# Minibinder substitutions against an Alteromonadaceae thioredoxin-like protein

The target is a thiol-disulfide isomerase or thioredoxin from Alteromonadaceae, possibly one domain of a larger protein.

Target sequence: MRHFSRITRKLCLPVLIVTTLLTQGVMAKQPAPDLLLTTATGQHKLSDYQGQVVYLDFWASWCKPCQRSFPWMNAMQQKYAGRGFTVVAINVDTDRKLADQFLAMLPATFPVAFDPEGTAPALYKVPGMPTSYLIDHTGQLRLAHQGFHIQKQNQYEQEIVTLLEEMESSQ

Starting binder, 81 residues: MDEELLEQTDEESFERFRRDIRQRVRRRFESEEEFRRFDRRLNRYLDRLWEEIQEYRKEHDDDDDWFYFLFSWEIVEALLR

In silico complex, binder last:
């Protein structure tokens, strides 16, 4: 009873608490945890993207707001790749066929990795979907987004531009 | 492609999430009987979570703010204890 009562309250409460307590904004700089990224064509590491600004996105096929974020991420990839920006999207579906169905309808122009074991979201302590992180060109976590809010698309884009300008100023 | 081609209701979305979580948890059990016992507890928890999500959405008009908890392995292990 003691553990179940605490666990039940914690799990029920995080739906409401995560929505109200998680801030959309600036993080204290800390190194982004490295990840082994398993893509359709091979494996590489998140740290291989040092020198670029990275929008790290956690998504799943069951995540309705992810359907709205993918077109925006494609647009950001297309607009800013020439300035050293990339999206890296981590799929967490346990059934790869569901991820593939999603991608057939909403193709990604950016790297997609598959993590059916949930190792990456556990390491990043992702509380729900979608969750995204901005990582600067030195590999530091700068920002986190919980959910995808259509009304904040301009803010999200400006955050990318700010990090690109920082990178450009340091070179 | 047309956004209508990706139609799913909130209930369908949550039911896909439920299946995904159950599949993830299934990997932790060697016995089907032990899994079924835990699965009943898990489904009761997910039913309550769905009720909380529906209550939250009654109070907030913006569909774009919703998301489901991704059960971290830490949370799943706490449920297993």
């Amino acid at each position: 009873m003691r553990h179940f009562s605490r666990i039940t309250r914690k799990l029920c409460l995080p739906v409401l608490i995560v929505t109200t307590l998680l801030t959309q904004g600036v993080m204290a700089k800390q190194p982004a945890p490295d990840l082994l990224l398993t893509t359709a064509t091979g494996q590489h590491k998140l740290s291989d993207y040092q020198g670029q600004v990275v929008y790290l996105d956690f998504w799943a096929s069951w995540c309705k707001p992810c359907q709205r974020s993918f077109p925006w991420m494609n647009a950001m990839q297309q607009k800013y790749a020439g300035r050293g920006f990339t999206v890296v999207a981590i799929n967490v579906d346990t059934d790869r066929k569901l991820a593939d169905q999603f991608l057939a309808m909403l193709p990604a122009t950016f790297p997609v990795a598959f993590d059916p074991e949930g190792t990456a979201p556990a390491l990043y302590k992702v509380p729900g979907m979608p969750t995204s992180y901005l990582i600067d060109h030195t590999g530091q976590l700068r920002l986190a987004h919980q959910g995808f809010h259509i009304q904040k698309q301009n803010q999200y884009e400006q955050e990318i531009v700010t990090l690109l300008e920082e990178m450009e100023s340091s070179q | 492609m047309d956004e209508e081609l990706l139609e799913q209701t909130d209930e369908e979305s949550f039911e896909r999430f439920r299946r995904d979580i159950r599949q993830r948890v299934r990997r932790r059990f060697e016995s089907e009987e032990e899994f079924r016992r835990f699965d009943r507890r898990l489904n009761r928890y997910l039913d309550r979570l769905w009720e909380e999500i529906q209550e939250y959405r009654k109070e907030h008009d913006d569909d774009d703010d919703w998301f489901y908890f991704l059960f971290s392995w830490e949370i799943v292990e706490a449920l297993l204890r």

The site surrounds the target's Trp62-Cys63-Lys64-Pro65 segment. The binder's first helix lies along target Trp62 and Thr94, while its short third helix meets target Lys64, Met129 and His149.

All structures and outcomes here are computational predictions, not measurements. Each mutant is compared with the parent sequence, meaning the best design so far. Residues belong to the binder unless assigned to the target.

## Asp63Met

Asp63, in a loop, only grazes target Arg68. When you put Asp63Met into the binder, predicted affinity holds, and the parent stays. The pose shifts and methionine finds no steady partner, suggesting the acid contributes little.

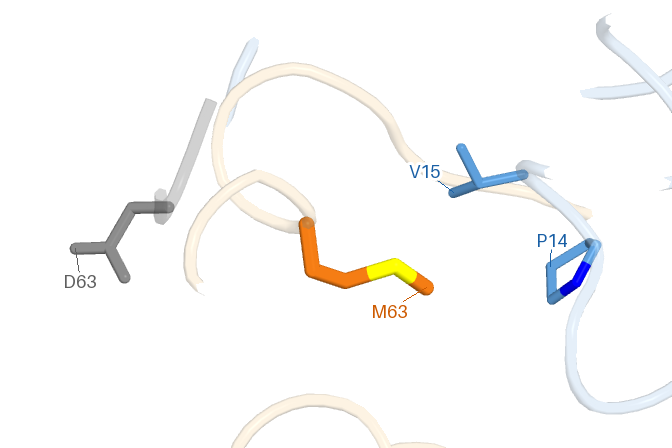
Asp63Met near target Pro14 and Val15, with the old binder laid onto the new pose; close-ups show old side chains gray, new ones orange and target residues blue. In every panel, a dashed line is a polar contact in that particular model; a bond that most other predictions lack is treated as absent in the text.

## Asp20Asn and Ile75Tyr

Asp20, in helix 1, packs against target Trp62 and Thr94 and hydrogen-bonds to Thr94, close to the like-charged target Asp93. Ile75, in helix 4, has no steady contact. The two substitutions reduce predicted affinity and are dropped. The mutant cannot be placed reliably, and either change could be responsible.

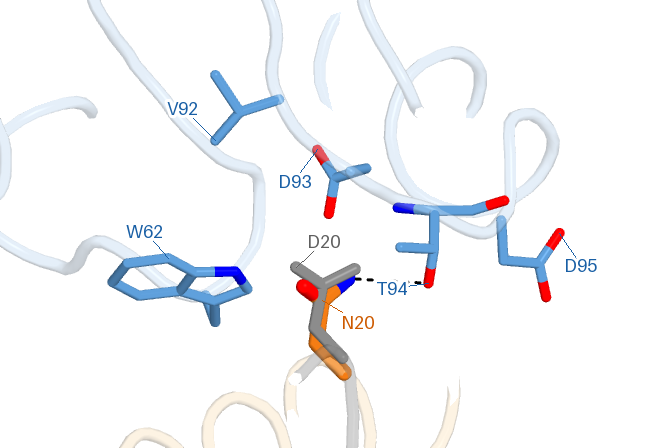
Asp20Asn with target Trp62, Asp93 and Thr94.

## Gln8Phe

Gln8, in the N-terminal loop, brushes target Ser61, Trp62, Lys64 and Gln67. In silico, Gln8Phe should lower affinity sharply, so it is discarded. No reliable pose emerges; a bulky ring may fit poorly on this largely polar edge.

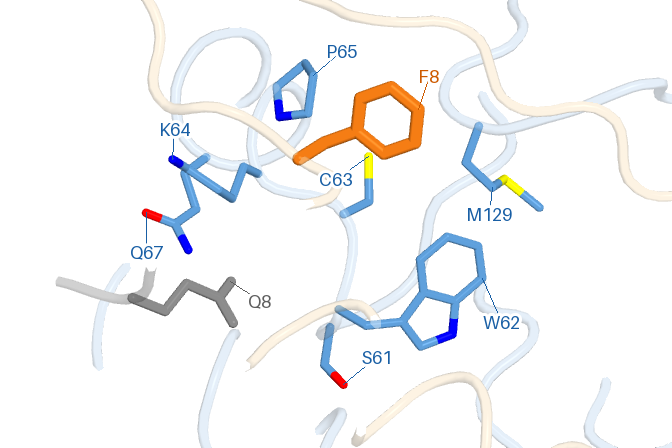
Gln8Phe laid onto the earlier pose, near target Trp62, Lys64 and Gln67.

## Phe69His

Phe69, in helix 3, lightly touches target Leu11, Pro127 and Gly128. The Phe69His mutant keeps the predicted binding strength of the parent, which is retained. Histidine has no steady contact in the shifted pose, so those light touches seem dispensable.

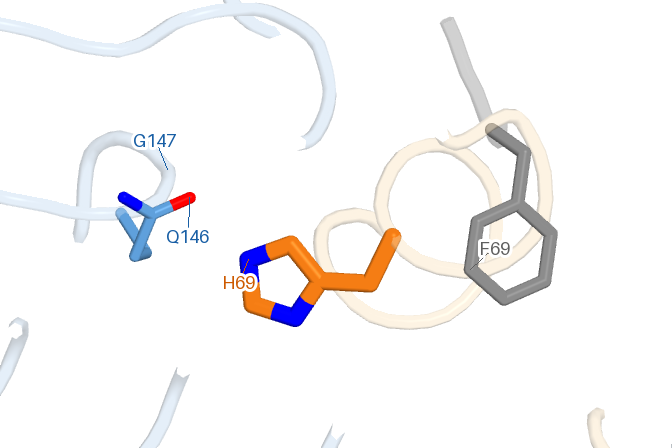
Phe69His near target Gln146 and Gly147, with the old binder laid onto the new pose.

## Ile75Val

Ile75 has no lasting partner on the target. With Ile75Val in the binder, computed affinity holds and the parent stands. Valine also stays out of contact. The pose shifts and Leu5 reaches target Gln67 and Phe102, without evident benefit.

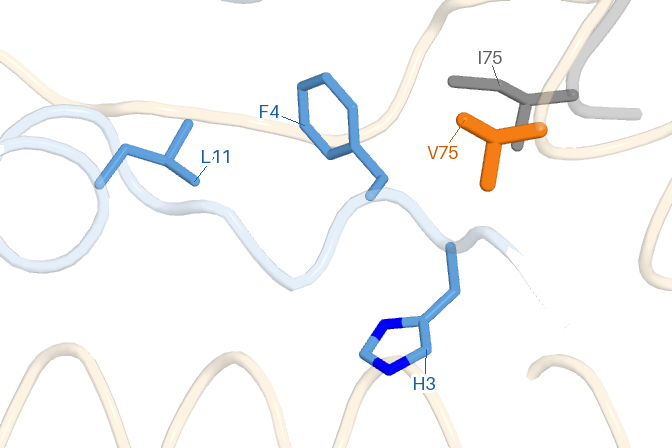
Ile75Val with target His3, Phe4 and Leu11.

## Leu49Glu

Leu49, in helix 2, makes no steady target contact. The Leu49Glu substitution is neutral for predicted affinity and is not kept. In a shifted pose glutamate skims target Arg6, probably too loosely for the opposite charges to matter.

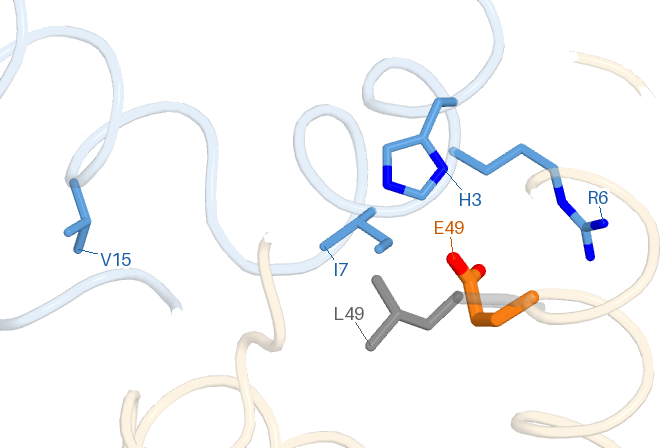
Leu49Glu with target Arg6 and Ile7.

## Ser13Leu

Ser13, in helix 1, hydrogen-bonds to the backbone of target Trp62. In silico, Ser13Leu should raise affinity, and this mutant becomes the parent. Leucine packs against target Trp62 and Lys64; covering the indole ring and lysine's hydrocarbon stem plausibly outweighs the lost bond. The pose also shifts, bringing Phe67 against target Lys64 and taking Tyr68 off target Trp62.

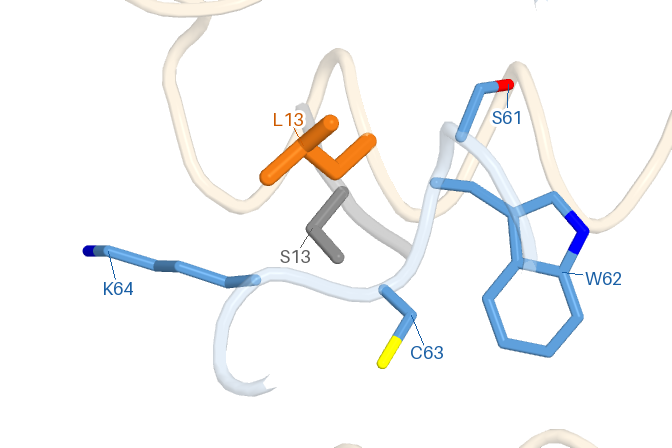
Ser13Leu with target Trp62 and Lys64.

## Tyr68Leu

Tyr68, in helix 3, now rests on target Gln146 and Gly147. The Tyr68Leu mutant gains predicted binding strength over the parent and replaces it. Leucine keeps both contacts and adds target Gly128, perhaps because a smaller side chain settles closer to these glycines. As the pose adjusts, Asp20 and Arg27 gain hydrogen bonds to target Thr94.

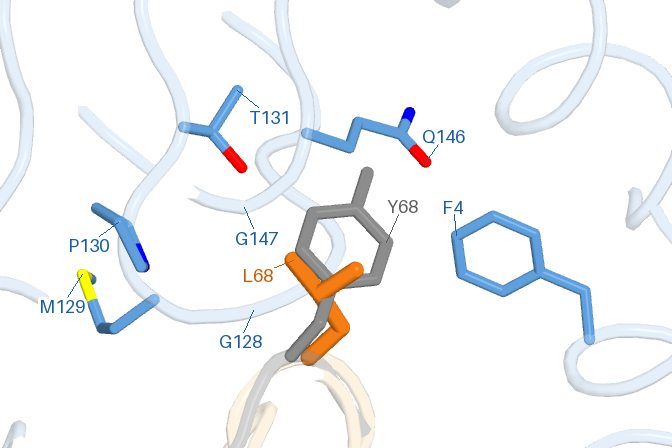
Tyr68Leu with target Gly128, Gln146 and Gly147.

## Glu74Gln

Glu74, in helix 4, has no steady target partner. When Glu74Gln goes into the binder, predicted affinity falls, and the change is dropped. Glutamine makes no steady contact either, but the pose shifts and the two new bonds to target Thr94 disappear. The effect appears indirect.

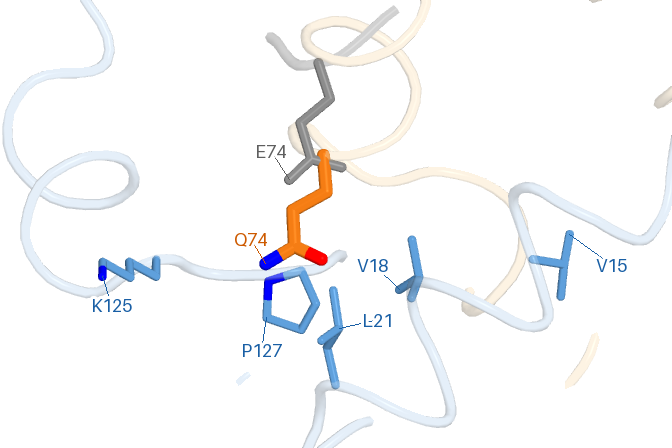
Glu74Gln with target Lys125 and Pro127.

## Arg24Val and Tyr56Leu

Arg24, in helix 1, packs on target Thr94 and hydrogen-bonds to the backbones of target Val92, Pro116 and Glu117. Tyr56, in helix 2, lacks steady contacts. Together the substitutions greatly reduce predicted affinity and are discarded. Valine hardly reaches the target, Leu56 stays out of contact, and Asp20 and Arg27 each lose a bond to target Thr94. Valine may be too short or suit the helix poorly, but Tyr56Leu could also contribute.

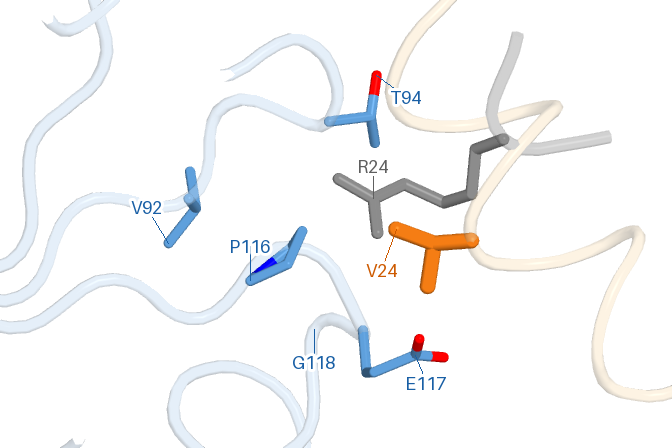
Arg24Val with target Thr94, Pro116 and Glu117.

## Phe71Ser

Phe71, in the loop before helix 4, lies against target Pro127. In silico, Phe71Ser should raise affinity, and it is carried forward. Serine keeps that contact and hydrogen-bonds to the backbone of target Val126, which likely favors a small polar residue here. In the shifted pose, Trp73 trades packing on target Val126 and Met129 for target Ala122 and Lys125.

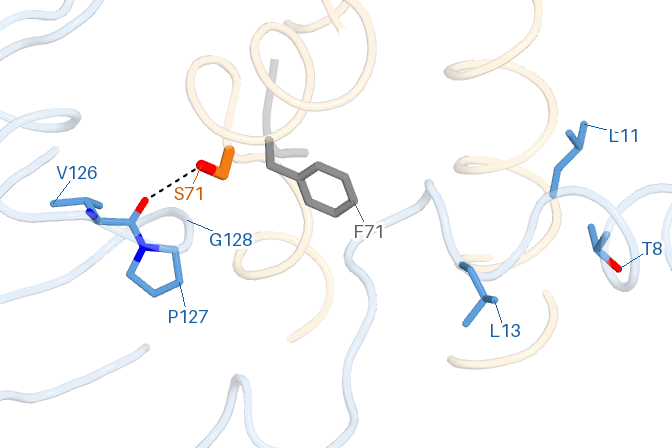
Phe71Ser with target Val126, Pro127 and Gly128.

## Glu55Gly

Glu55, in helix 2, just grazes target Phe4. The Glu55Gly mutant matches the parent in computed binding strength and is not adopted. Glycine has no steady contact and Arg16 leaves target Leu98, so neither contact seems important.

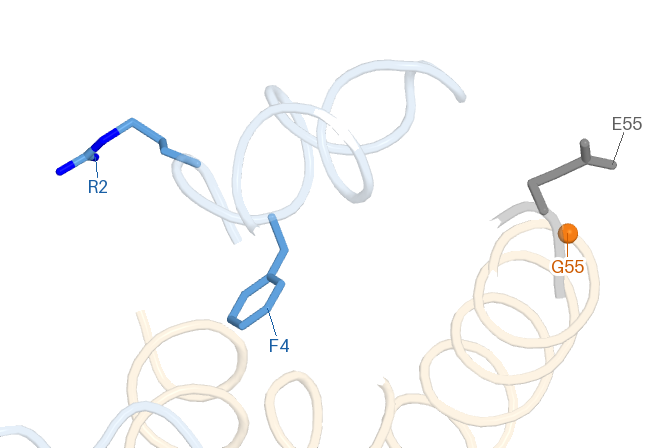
Glu55Gly with target Arg2 and Phe4.

## Phe67Trp

Phe67, in helix 3, packs along target Trp62 through Pro65 and shares a backbone hydrogen bond with target Met129. With Phe67Trp in the binder, predicted affinity falls, so phenylalanine stays. Tryptophan covers the same residues but loses the backbone bond. Asp64 also loses its salt bridge to target Lys64, and Trp73 its bond to target Val126. The larger ring probably pushes this segment out of position.

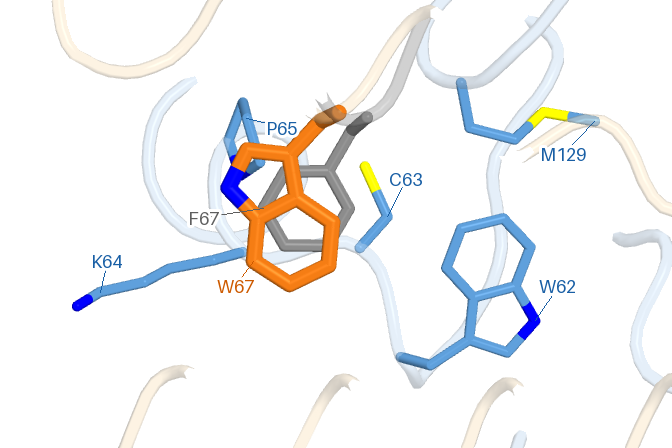
Phe67Trp with target Trp62, Cys63, Lys64, Pro65 and Met129.

## Glu4Asp and Arg24Phe

Glu4, in the N-terminal loop, has no steady contact, while Arg24 packs on target Thr94 and bonds to the target backbone nearby. The paired substitutions enhance predicted affinity, and both enter the parent. Asp4 remains out of contact. Phe24 gives up the hydrogen bonds but still packs on target Thr94, and Trp73 regains packing on target Val126. Neither substitution can be credited alone, but losing arginine's bonds seems insufficient to explain the earlier valine mutant.

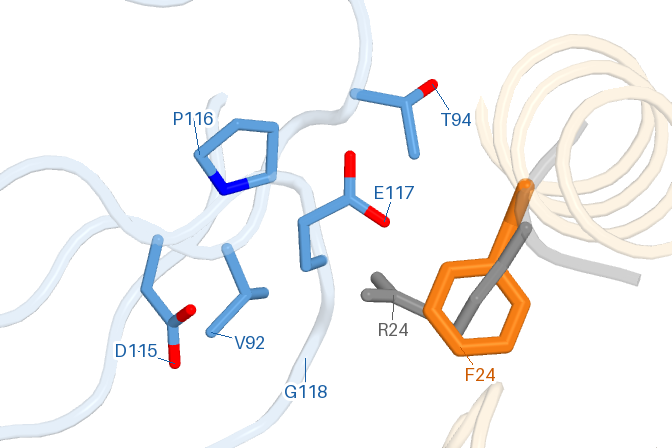
Arg24Phe with target Thr94, Pro116 and Glu117.

## Leu6Phe and Ser72His

Leu6, in the N-terminal loop, packs on target Gln67; Ser72, in helix 4, has no steady partner. In silico, the pair should not alter affinity, and the parent stays. Phe6 adds target Met105 and Leu106, and His72 reaches target Trp62. The shifted pose costs Arg16 its hydrogen bond to target Ser61, which may offset the added packing.

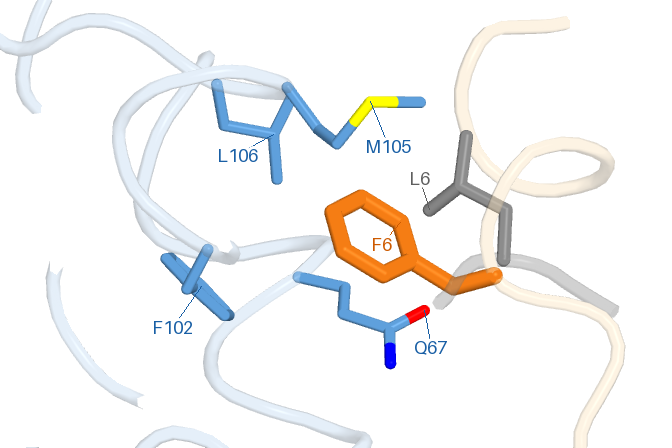
Leu6Phe with target Gln67, Met105 and Leu106.

## Arg27Lys

Arg27, in helix 1, hydrogen-bonds to the backbone of target Thr94 and forms a salt bridge with target Glu117. The Arg27Lys mutant keeps the parent's predicted binding strength and is not taken forward. Lysine preserves the bridge and packs on target Thr94 in place of Phe24, suggesting either positive residue serves.

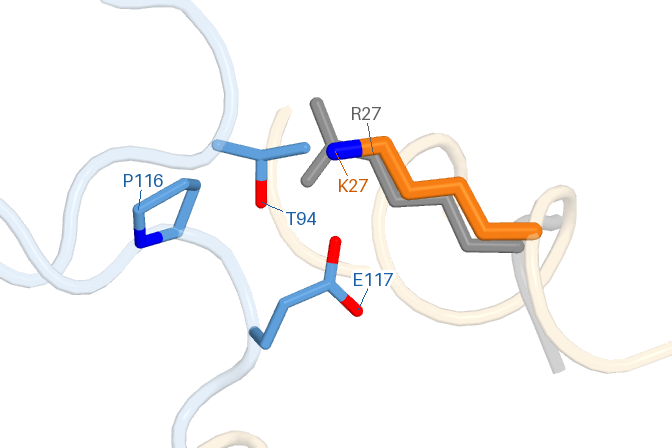
Arg27Lys with target Thr94 and Glu117.

## Phe69Val

Phe69 now only brushes target Pro127. When you put Phe69Val into the binder, predicted affinity falls steeply, and the parent is retained. Valine grazes target Pro127 through Met129, while the pose shifts and helix 1 loses hydrogen bonds to target Ser61 and Thr94. Histidine was tolerated in an earlier parent, so a ring may support the binder's shape, or β-branching may disturb it.

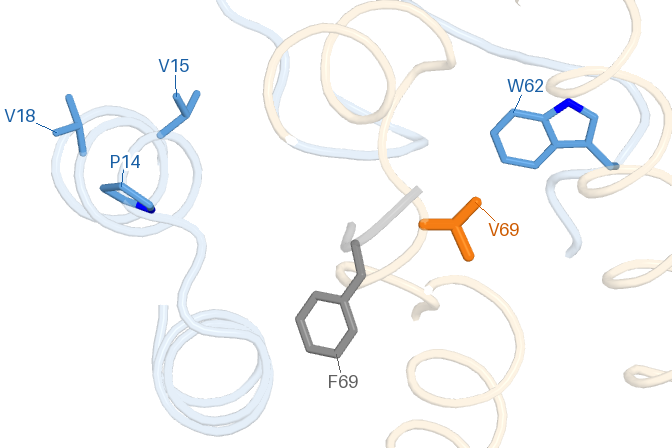
Phe69Val with target Pro14, Val15 and Trp62.

## Glu3Ala

Glu3, near the N-terminus, lightly touches target Met105. The Glu3Ala substitution is neutral for predicted affinity and is left out. Alanine keeps that light touch, suggesting the charge matters little, although Asp20 loses a backbone bond to target Thr94.

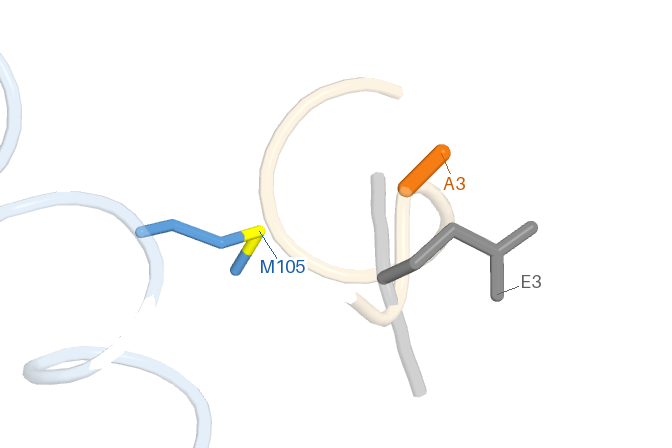
Glu3Ala with target Met105.

## The resulting design

The best design carries Glu4Asp, Ser13Leu, Arg24Phe, Tyr68Leu and Phe71Ser. It is predicted to bind far better than the starting sequence, with a confidently modelled interface.

Final sequence: MDEDLLEQTDEELFERFRRDIRQFVRRRFESEEEFRRFDRRLNRYLDRLWEEIQEYRKEHDDDDDWFLFLSSWEIVEALLR

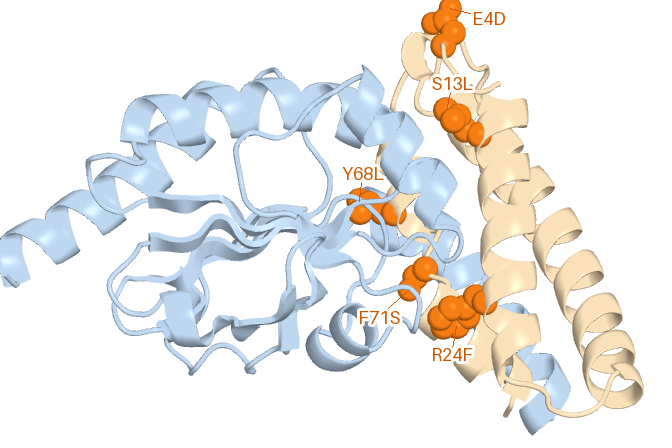
The final complex, with the target pale blue, the binder pale orange and side chains that differ from the start as orange spheres.

## What this target wants from a binder

The predictions favor hydrophobic cover around target Trp62 through Pro65, supplied by Leu13, Phe17, Phe67 and Leu70. Phenylalanine at 67 also allows backbone pairing with target Met129. Flanking acids complement the basic rim: Asp10 pairs with target Lys64, and Asp64 with target Lys64 and Arg68.

Around target Thr94, the favored design uses hydrogen bonds from Asp20, Gln23 and Arg27, plus packing from Phe24, a substitution tested only alongside Glu4Asp. Either arginine or lysine at 27 can meet target Glu117. Near target Gly147 and Val126, the models prefer leucine at 68 and serine at 71 to the original aromatics, with Trp73 packing alongside.

The predictions argue against phenylalanine at 8, tryptophan at 67, valine at 69 and glutamine at 74, and against the pairs Asp20Asn with Ile75Tyr and Arg24Val with Tyr56Leu. Even a position with little target contact can matter when changing it moves the rest of the interface.